Mutating a minibinder against a DUF2795 domain-containing protein

The target is a DUF2795 domain-containing protein from Nitrososphaerota.

Target sequence: MYLDAARMEKFIKKGDLPPVTSSYGIDSLAEVLRDAVFPITKNELVKKHGWKLIDIDLKTRVPASVVLKQLRKESYRSINDVLAELRRRFETQE

Starting binder sequence: PSKRFYRDIKRQLIKLAKEAKETLKEIIKEAKKGNSPKAKLIKRVAKYMLSEFKKIKNLSEKGMKRLVQLNYYGHQLKQYADGVLNQ

In silico complex, binder last:
């Protein structure tokens, strides 16, 4: 990312955010967790990655912690472990 | 998304705002230890973000959008400052 402090200040003054991901829902979360190191606890996932933004849909952008707080296990062995649990929850809401 | 989902968003934004403000104060403290142009810029931007947090009086749609921005950039500034100031 080429954002230095001066660039961040300009974005804040304009009321802008850069694009944060290129996908929606669980795929957006996968993008922000790509640099997570496993195994990892739920609490550490939320602490280290919860501040990152994900796109739930075209018009809804939220902190990842909103979704990560819904995880039920204490720890996860891989990113696929996390995503599989969350995919089931997202799909059952339809 | 559900009504509960949106309520959870507000709660997380408030929690993240508290964390971002604490982080910004920490950045200012570390930046004061040096006098480089980069340290001065980081300090100025962190102070600016804190002042923008103070302008948010309620969690209207505008206020929530502003929290999203400030929370995100507060954490981003921390990562940037750690790379610059902890050399």
């Amino acid at each position: 990312m080429y954002l230095d402090a001066a660039r961040m200040e300009k974005f804040i003054k304009k009321g802008d955010l850069p694009p944060v991901t290129s996908s929606y829902g669980i795929d957006s979360l996968a993008e922000v967790l790509r640099d997570a190191v496993f195994p990892i606890t739920k609490n550490e996932l939320v602490k280290k990655h919860g501040w990152k933004l994900i796109d739930i849909d075209l018009k809804t952008r939220v902190p990842a912690s909103v979704v990560l707080k819904q995880l039920r296990k204490e720890s996860y062995r891989s990113i696929n472990d996390v995503l599989a649990e969350l995919r089931r929850r997202f799909e059952t809401q339809e | 998304p559900s009504k509960r989902f949106y309520r959870d968003i507000k709660r997380q934004l408030i929690k993240l705002a508290k964390e971002a403000k604490e982080t910004l104060k920490e950045i200012i403290k570390e930046a004061k230890k040096g006098n480089s142009p980069k340290a001065k810029l980081i300090k100025r931007v962190a102070k600016y973000m804190l002042s923008e947090f103070k302008k948010i009086k309620n969690l209207s749609e505008k206020g929530m959008k502003r929290l999203v921005q400030l929370n995100y950039y507060g954490h981003q500034l921390k990562q940037y400052a750690d790379g610059v100031l902890n050399q």

All structures and effects described here come from prediction rather than measurement, and real binding may differ.

The starting binder serves as the template. The first candidate carries Val68→Lys/His75→Ile, replacing third-helix residues that rest on target Leu53 and Trp51. Its predicted binding is far worse than the template's. No reliable pose emerges, so the cause is uncertain, though a charged lysine may be a poor neighbour for leucine.

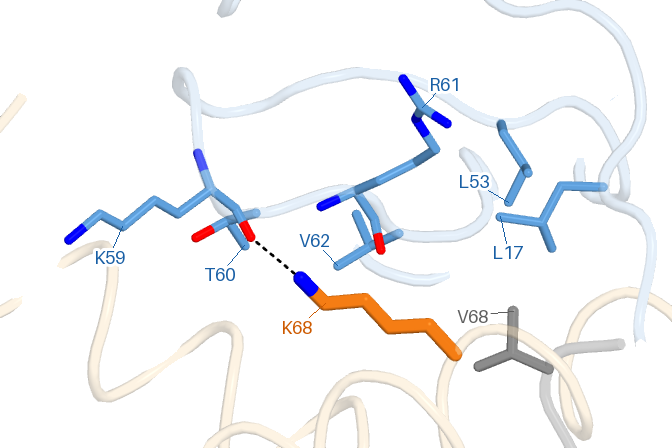
Val68→Lys near target Leu53 and Arg61, with the old side chain gray, the new one orange and target residues blue. Throughout, dashed lines are the polar contacts of just the one model drawn; the description keeps to bonds found in a majority of the models.

In Pro1→Ser/Phe5→Asn, the original proline grazes target Asp57, while the phenylalanine lies against target Ile56, Val62 and Val66. This form is predicted to grip the target far less tightly. Neither new residue keeps a steady contact, plausibly because small polar side chains cannot cover that hydrophobic patch.

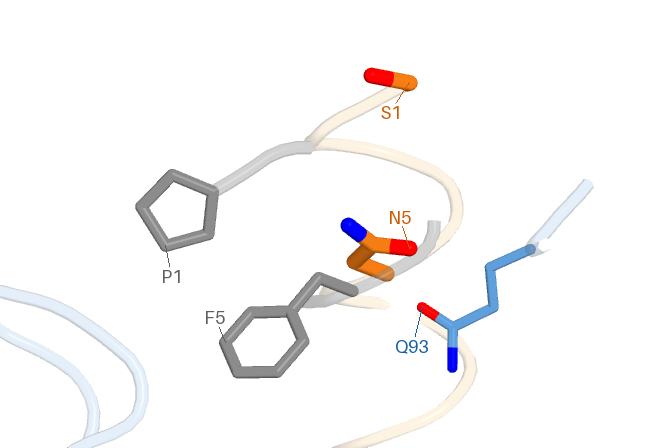
Phe5→Asn/Pro1→Ser with target Gln93, the old binder laid onto the new pose.

Phe5→Met/Gln12→Glu changes the same phenylalanine and a first-helix glutamine that hydrogen-bonds to target Ser65 and touches target Val66. With both included, the binder is expected to outbind the template. Met5 only brushes target Ile56, but Glu12 keeps the hydrogen bond and adds a salt bridge to target Lys69. That charge pair is the likelier benefit, and this candidate becomes the template.

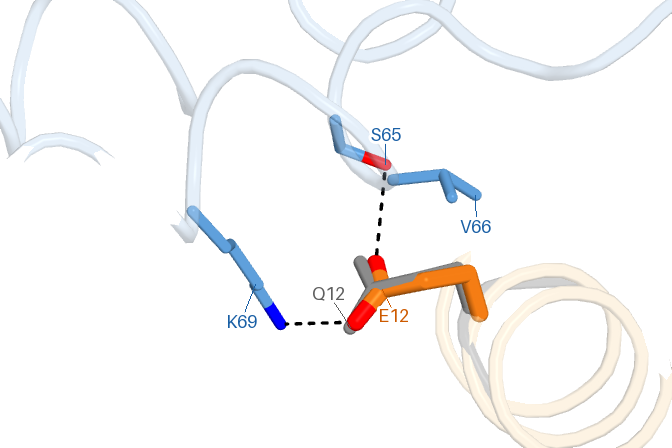
Gln12→Glu beside target Ser65, Val66 and Lys69.

Leu13→Phe/Arg66→Leu replaces a leucine on target Pro63 and an arginine hydrogen-bonded to the backbone of target Ile12. The change decreases predicted affinity. Phe13 additionally reaches target Leu53, but Leu66 cannot make the hydrogen bond, and binder Val68, Tyr72 and Tyr73 lose contacts with target leucines. The larger ring may disturb its neighbours' packing.

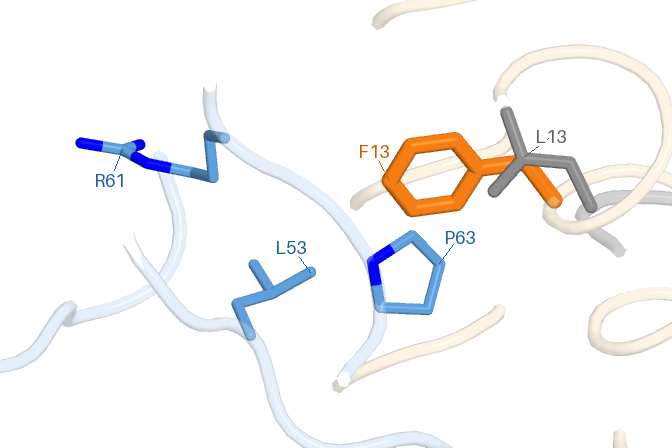
Leu13→Phe among target Leu53, Arg61 and Pro63.

Next comes Gln69→Lys/Leu70→His. The glutamine hydrogen-bonds to the backbone of target Phe11 and Asp16 and lies against target Gly15 and Leu17, while the leucine skims target Ile12. Modelled binding falls far below the template's. Lys69 finds other backbone partners and His70 meets target Ile12, but binder Arg66 loses its hydrogen bond. Charged or polar groups may be costly against these hydrophobic residues.

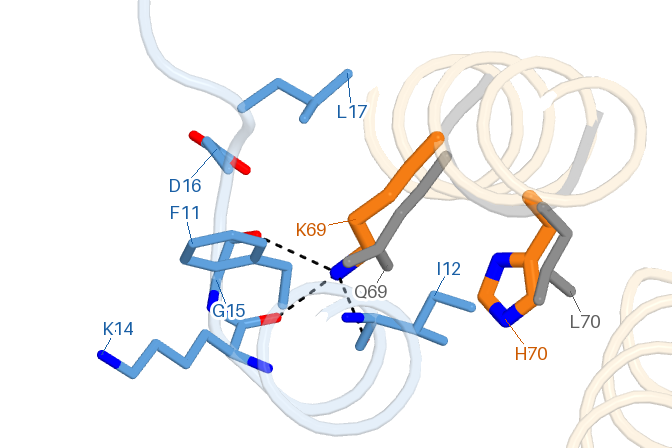
Gln69→Lys/Leu70→His with target Phe11, Ile12 and Lys14 to Leu17.

The same positions take larger nonpolar surfaces in Gln69→Met/Leu70→Tyr. This form is predicted to hold the target less tightly. Met69 retains target Gly15 and Leu17 without the glutamine's hydrogen bonds, and Tyr70 presses on target Ile12. Binder Val45, Tyr48 and Arg66 all lose interactions, suggesting that the ring crowds the interface.

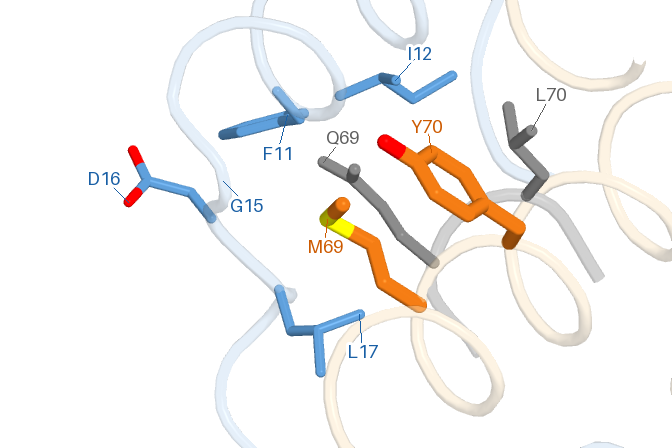
Gln69→Met/Leu70→Tyr near target Ile12, Gly15 and Leu17.

Glu12→Met/Leu70→Val alters the glutamate paired with target Ser65 and Lys69, along with the leucine beside target Ile12. The binder is expected to underperform the template by a wide margin. Val70 still just touches its neighbour, while Met12 meets target Val66, Lys69 and Gln70 with neither hydrogen bond nor salt bridge. Losing those polar interactions probably contributes.

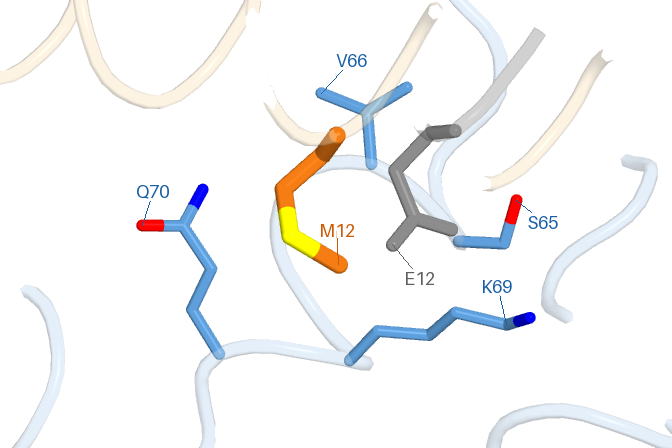
Glu12→Met beside target Ser65, Val66, Lys69 and Gln70.

In Ile42→Ala/Tyr80→Phe, the isoleucine grazes target Ala5 and the tyrosine covers target Asp4, Ala5 and Met8. The change leaves predicted affinity about the same, and the template stays. Ala42 makes no steady contact and Phe80 keeps only target Ala5, so the lost contacts appear dispensable.

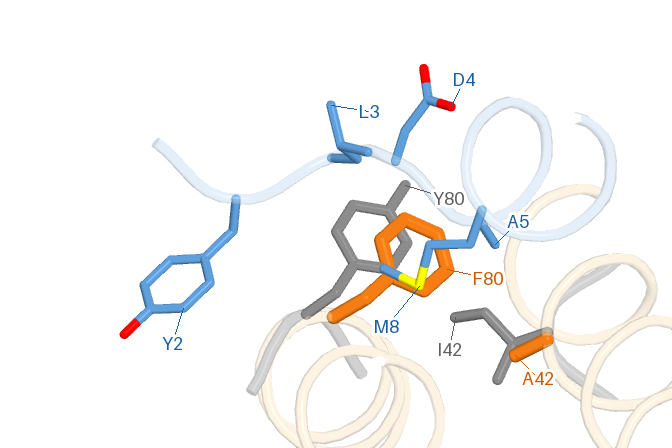
Tyr80→Phe/Ile42→Ala near target Asp4, Ala5 and Met8.

Val68→Tyr/Leu77→Glu replaces the valine on target Leu53 and a leucine on target Ala5 and Met8. Computed binding is worse than the template's. Tyr68 adds a hydrogen bond to the backbone of target Arg61, but Glu77 keeps only target Met8. Placing a carboxylate against this nonpolar surface probably costs more than the new bond returns.

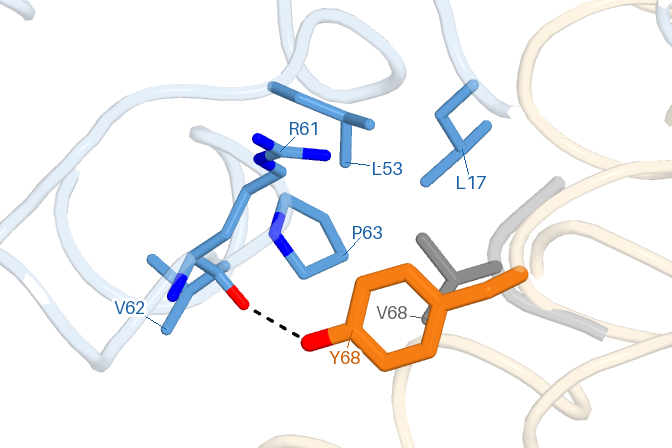
Val68→Tyr near target Leu53, Arg61 and Pro63.

Glu12→Asp/Leu70→Trp shortens the partner of target Lys69 and enlarges the residue beside target Ile12. This form is predicted to bind far less tightly. The complex has no trustworthy pose to inspect, but since aspartate preserves the charge, the bulky tryptophan is the stronger suspect.

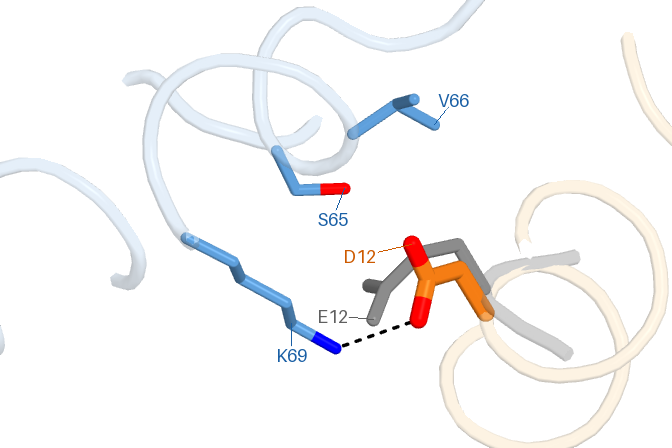
Glu12→Asp with target Ser65, Val66 and Lys69.

Glu12→Tyr/Leu77→Gln changes the salt-bridging glutamate and the leucine over target Ala5 and Met8. With these mutations, the binder is expected to fall far short of the template. Tyr12 touches target Val66 and Gln70 but abandons target Ser65 and Lys69, and Gln77 loses target Ala5. Both sites seem chemically mismatched, and their effects cannot be separated.

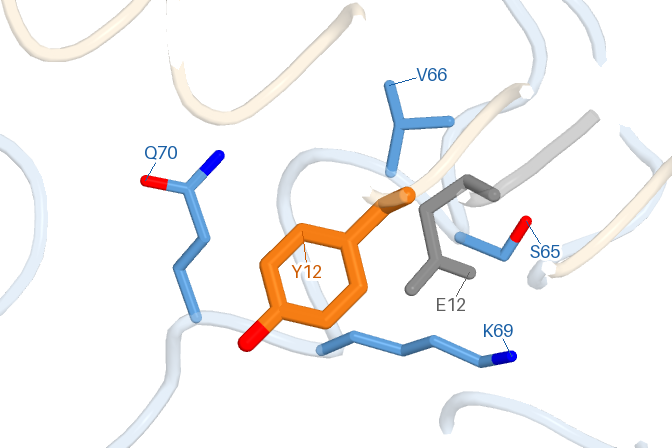
Glu12→Tyr beside target Ser65, Val66, Lys69 and Gln70.

Gln69→Met/Leu77→Met revisits the glutamine bonded to the target backbone and the leucine on target Ala5 and Met8. The change increases predicted affinity, making this the template. Met69 contacts target Ile12, Gly15 and Leu17, Met77 keeps both of the leucine's partners, and binder Met49 and Leu70 gain packing. Flexible nonpolar chains seem to fit this surface, which suggests that Tyr70 hampered the earlier Met69 candidate, although Met77 may also matter.

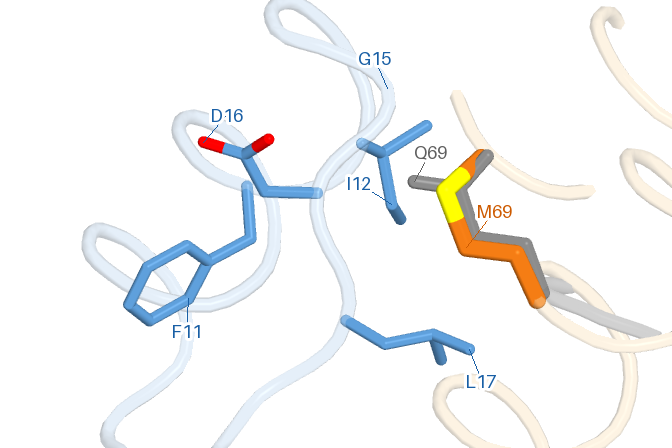
Gln69→Met near target Ile12, Gly15 and Leu17.

Gly83→Glu/Leu85→Phe alters residues near the end of the third helix with no steady target contact. Predicted binding is on par with the template, which is retained. The new side chains also stay clear of the target, presumably explaining the lack of effect.

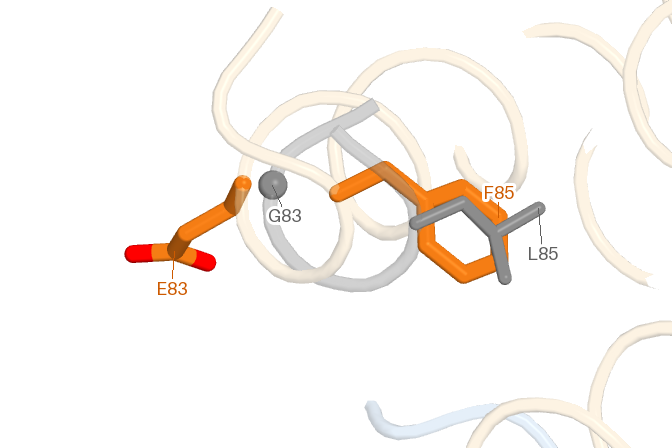
Gly83→Glu/Leu85→Phe, with no target residue close enough to draw.

In Pro1→Phe/Val45→Asn, the proline now rests on target Thr60, and the second-helix valine on target Ala5 and Glu9. This form has a far weaker predicted grip. The pose shifts, with Phe1 reaching target Gly25, Ile26, Ile56 and Val67, and Asn45 moving to target Met8. Binder Arg44 loses its salt bridge to target Glu9, so the new contacts appear to come at the second helix's expense.

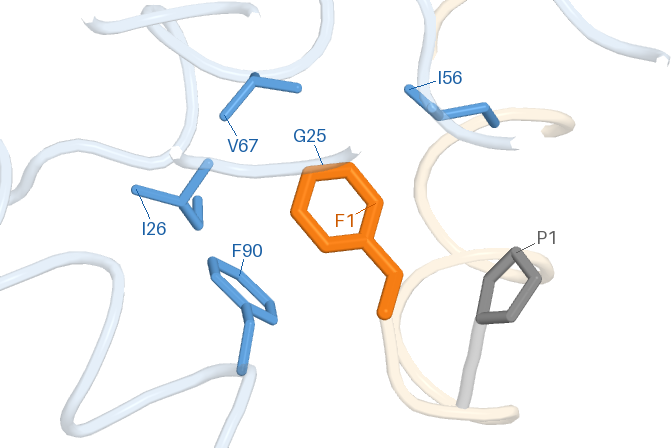
Pro1→Phe near target Ile26, Ile56 and Val67, the old binder laid onto the new pose.

Ile42→Met/Met69→Phe changes the isoleucine skimming target Ala5 and the methionine on target Ile12, Gly15 and Leu17. The binder is expected to underperform the template. Met42 has no steady contact, Phe69 trades target Ile12 for Asp16, and binder Met49 and Leu70 lose their recently gained packing. A rigid ring may fit poorly here.

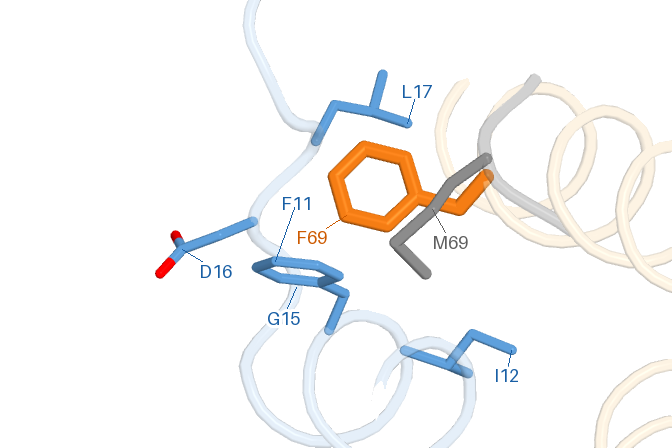
Met69→Phe with target Ile12, Gly15, Asp16 and Leu17.

Arg66→Lys/Gln76→Arg replaces the arginine bonded to the backbone of target Ile12 and a glutamine on target Met8 and Trp51. The change barely alters predicted affinity and is not carried forward. Lys66 loses steady contact, while Arg76 lies on target Leu3 and Trp51. Either the hydrogen bond is worth little or Arg76 compensates.

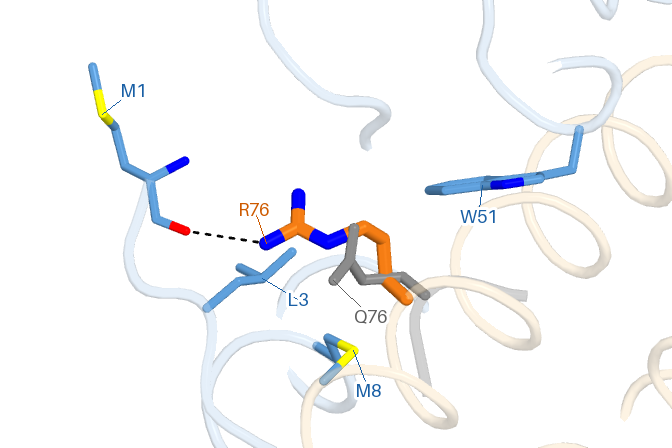
Gln76→Arg among target Leu3, Met8 and Trp51.

Tyr72→Leu/Met77→Leu removes a ring spanning target Leu17, Pro18, Trp51 and Leu53 and restores the leucine over target Ala5 and Met8. Modelled binding is worse than the template's. Leu77 keeps the methionine's partners, but Leu72 no longer reaches target Leu17 or Pro18. The reduced coverage is a likely cause, though the reversion may contribute.

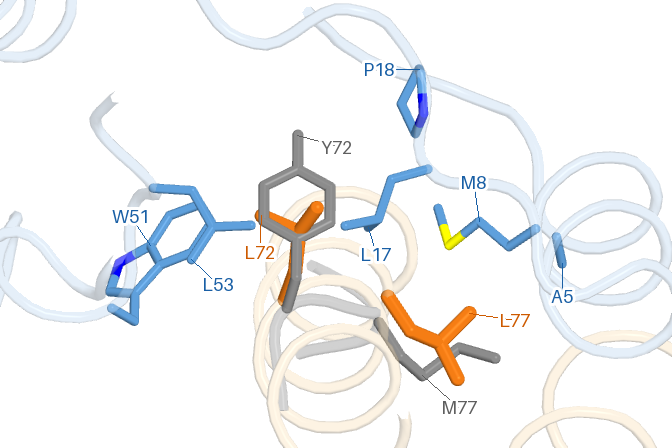
Tyr72→Leu/Met77→Leu with target Met8, Leu17, Pro18, Trp51 and Leu53.

Met69→Val/Tyr73→Phe changes the methionine on target Ile12, Gly15 and Leu17, and a tyrosine that hydrogen-bonds to the backbone of target Asp16 from among target Leu3, Met8, Phe11, Ile12, Leu17 and Pro18. This form is predicted to grip more tightly and becomes the template. Val69 keeps target Ile12 and Leu17, and Phe73 retains all the ring's packing. A compact neighbour and a ring without a hydroxyl may suit this hydrophobic pocket, though neither mutation is tested alone.

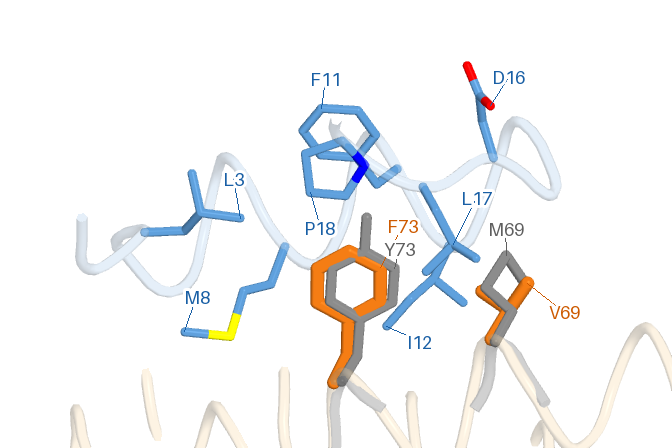
Tyr73→Phe/Met69→Val among target Met8, Phe11, Ile12, Leu17 and Pro18.

Glu12→Asp/Val68→Met shortens the partner of target Ser65 and Lys69 and lengthens the residue on target Leu53. The binder is expected to track the template closely, so the template stands. Asp12 preserves the hydrogen bond and salt bridge, and Met68 extends to target Arg61. Aspartate thus seems tolerated, pointing again to Trp70 as the earlier liability.

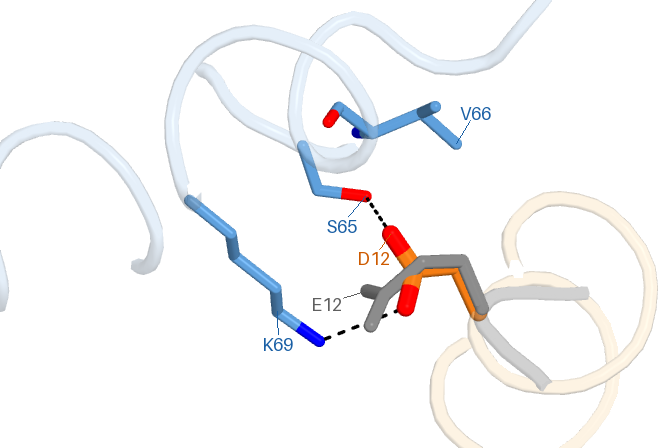
Glu12→Asp next to target Ser65, Val66 and Lys69.

The best design overall carries Phe5→Met/Gln12→Glu/Gln69→Val/Tyr73→Phe/Leu77→Met. It has a confidently modelled interface and is predicted to bind far better than the starting binder.

Final binder sequence: PSKRMYRDIKRELIKLAKEAKETLKEIIKEAKKGNSPKAKLIKRVAKYMLSEFKKIKNLSEKGMKRLVVLNYFGHQMKQYADGVLNQ

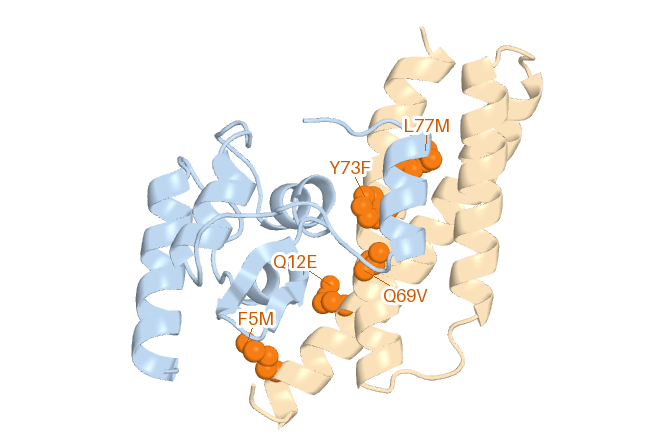
The final complex, with the target pale blue, the binder pale orange and side chains that differ from the start as orange spheres.

The predictions favor a largely hydrophobic third helix on the binder. Phe73 fills the pocket around target Met8, Phe11, Ile12 and Leu17, and a broad ring at binder position 72 bridges target Leu17, Pro18, Trp51 and Leu53. Around these, the preferred binder residues are nonpolar and moderate in size: valine or methionine at 68 and 69, leucine at 70, and methionine at 77 over target Ala5 and Met8. On either side, the models favor an acid at binder position 12 for target Ser65 and Lys69, and a second helix that keeps Val45 on target Ala5 and Arg44 paired with target Glu9.

They disfavor lysine or aromatic rings at binder positions 68 and 69, rings at 70, polar residues at 5, 45 and 77, and bulky neutral replacements for the acid at 12. Because mutations come in pairs, each preference remains an inference, but new contacts seldom help the predictions when established packing is lost.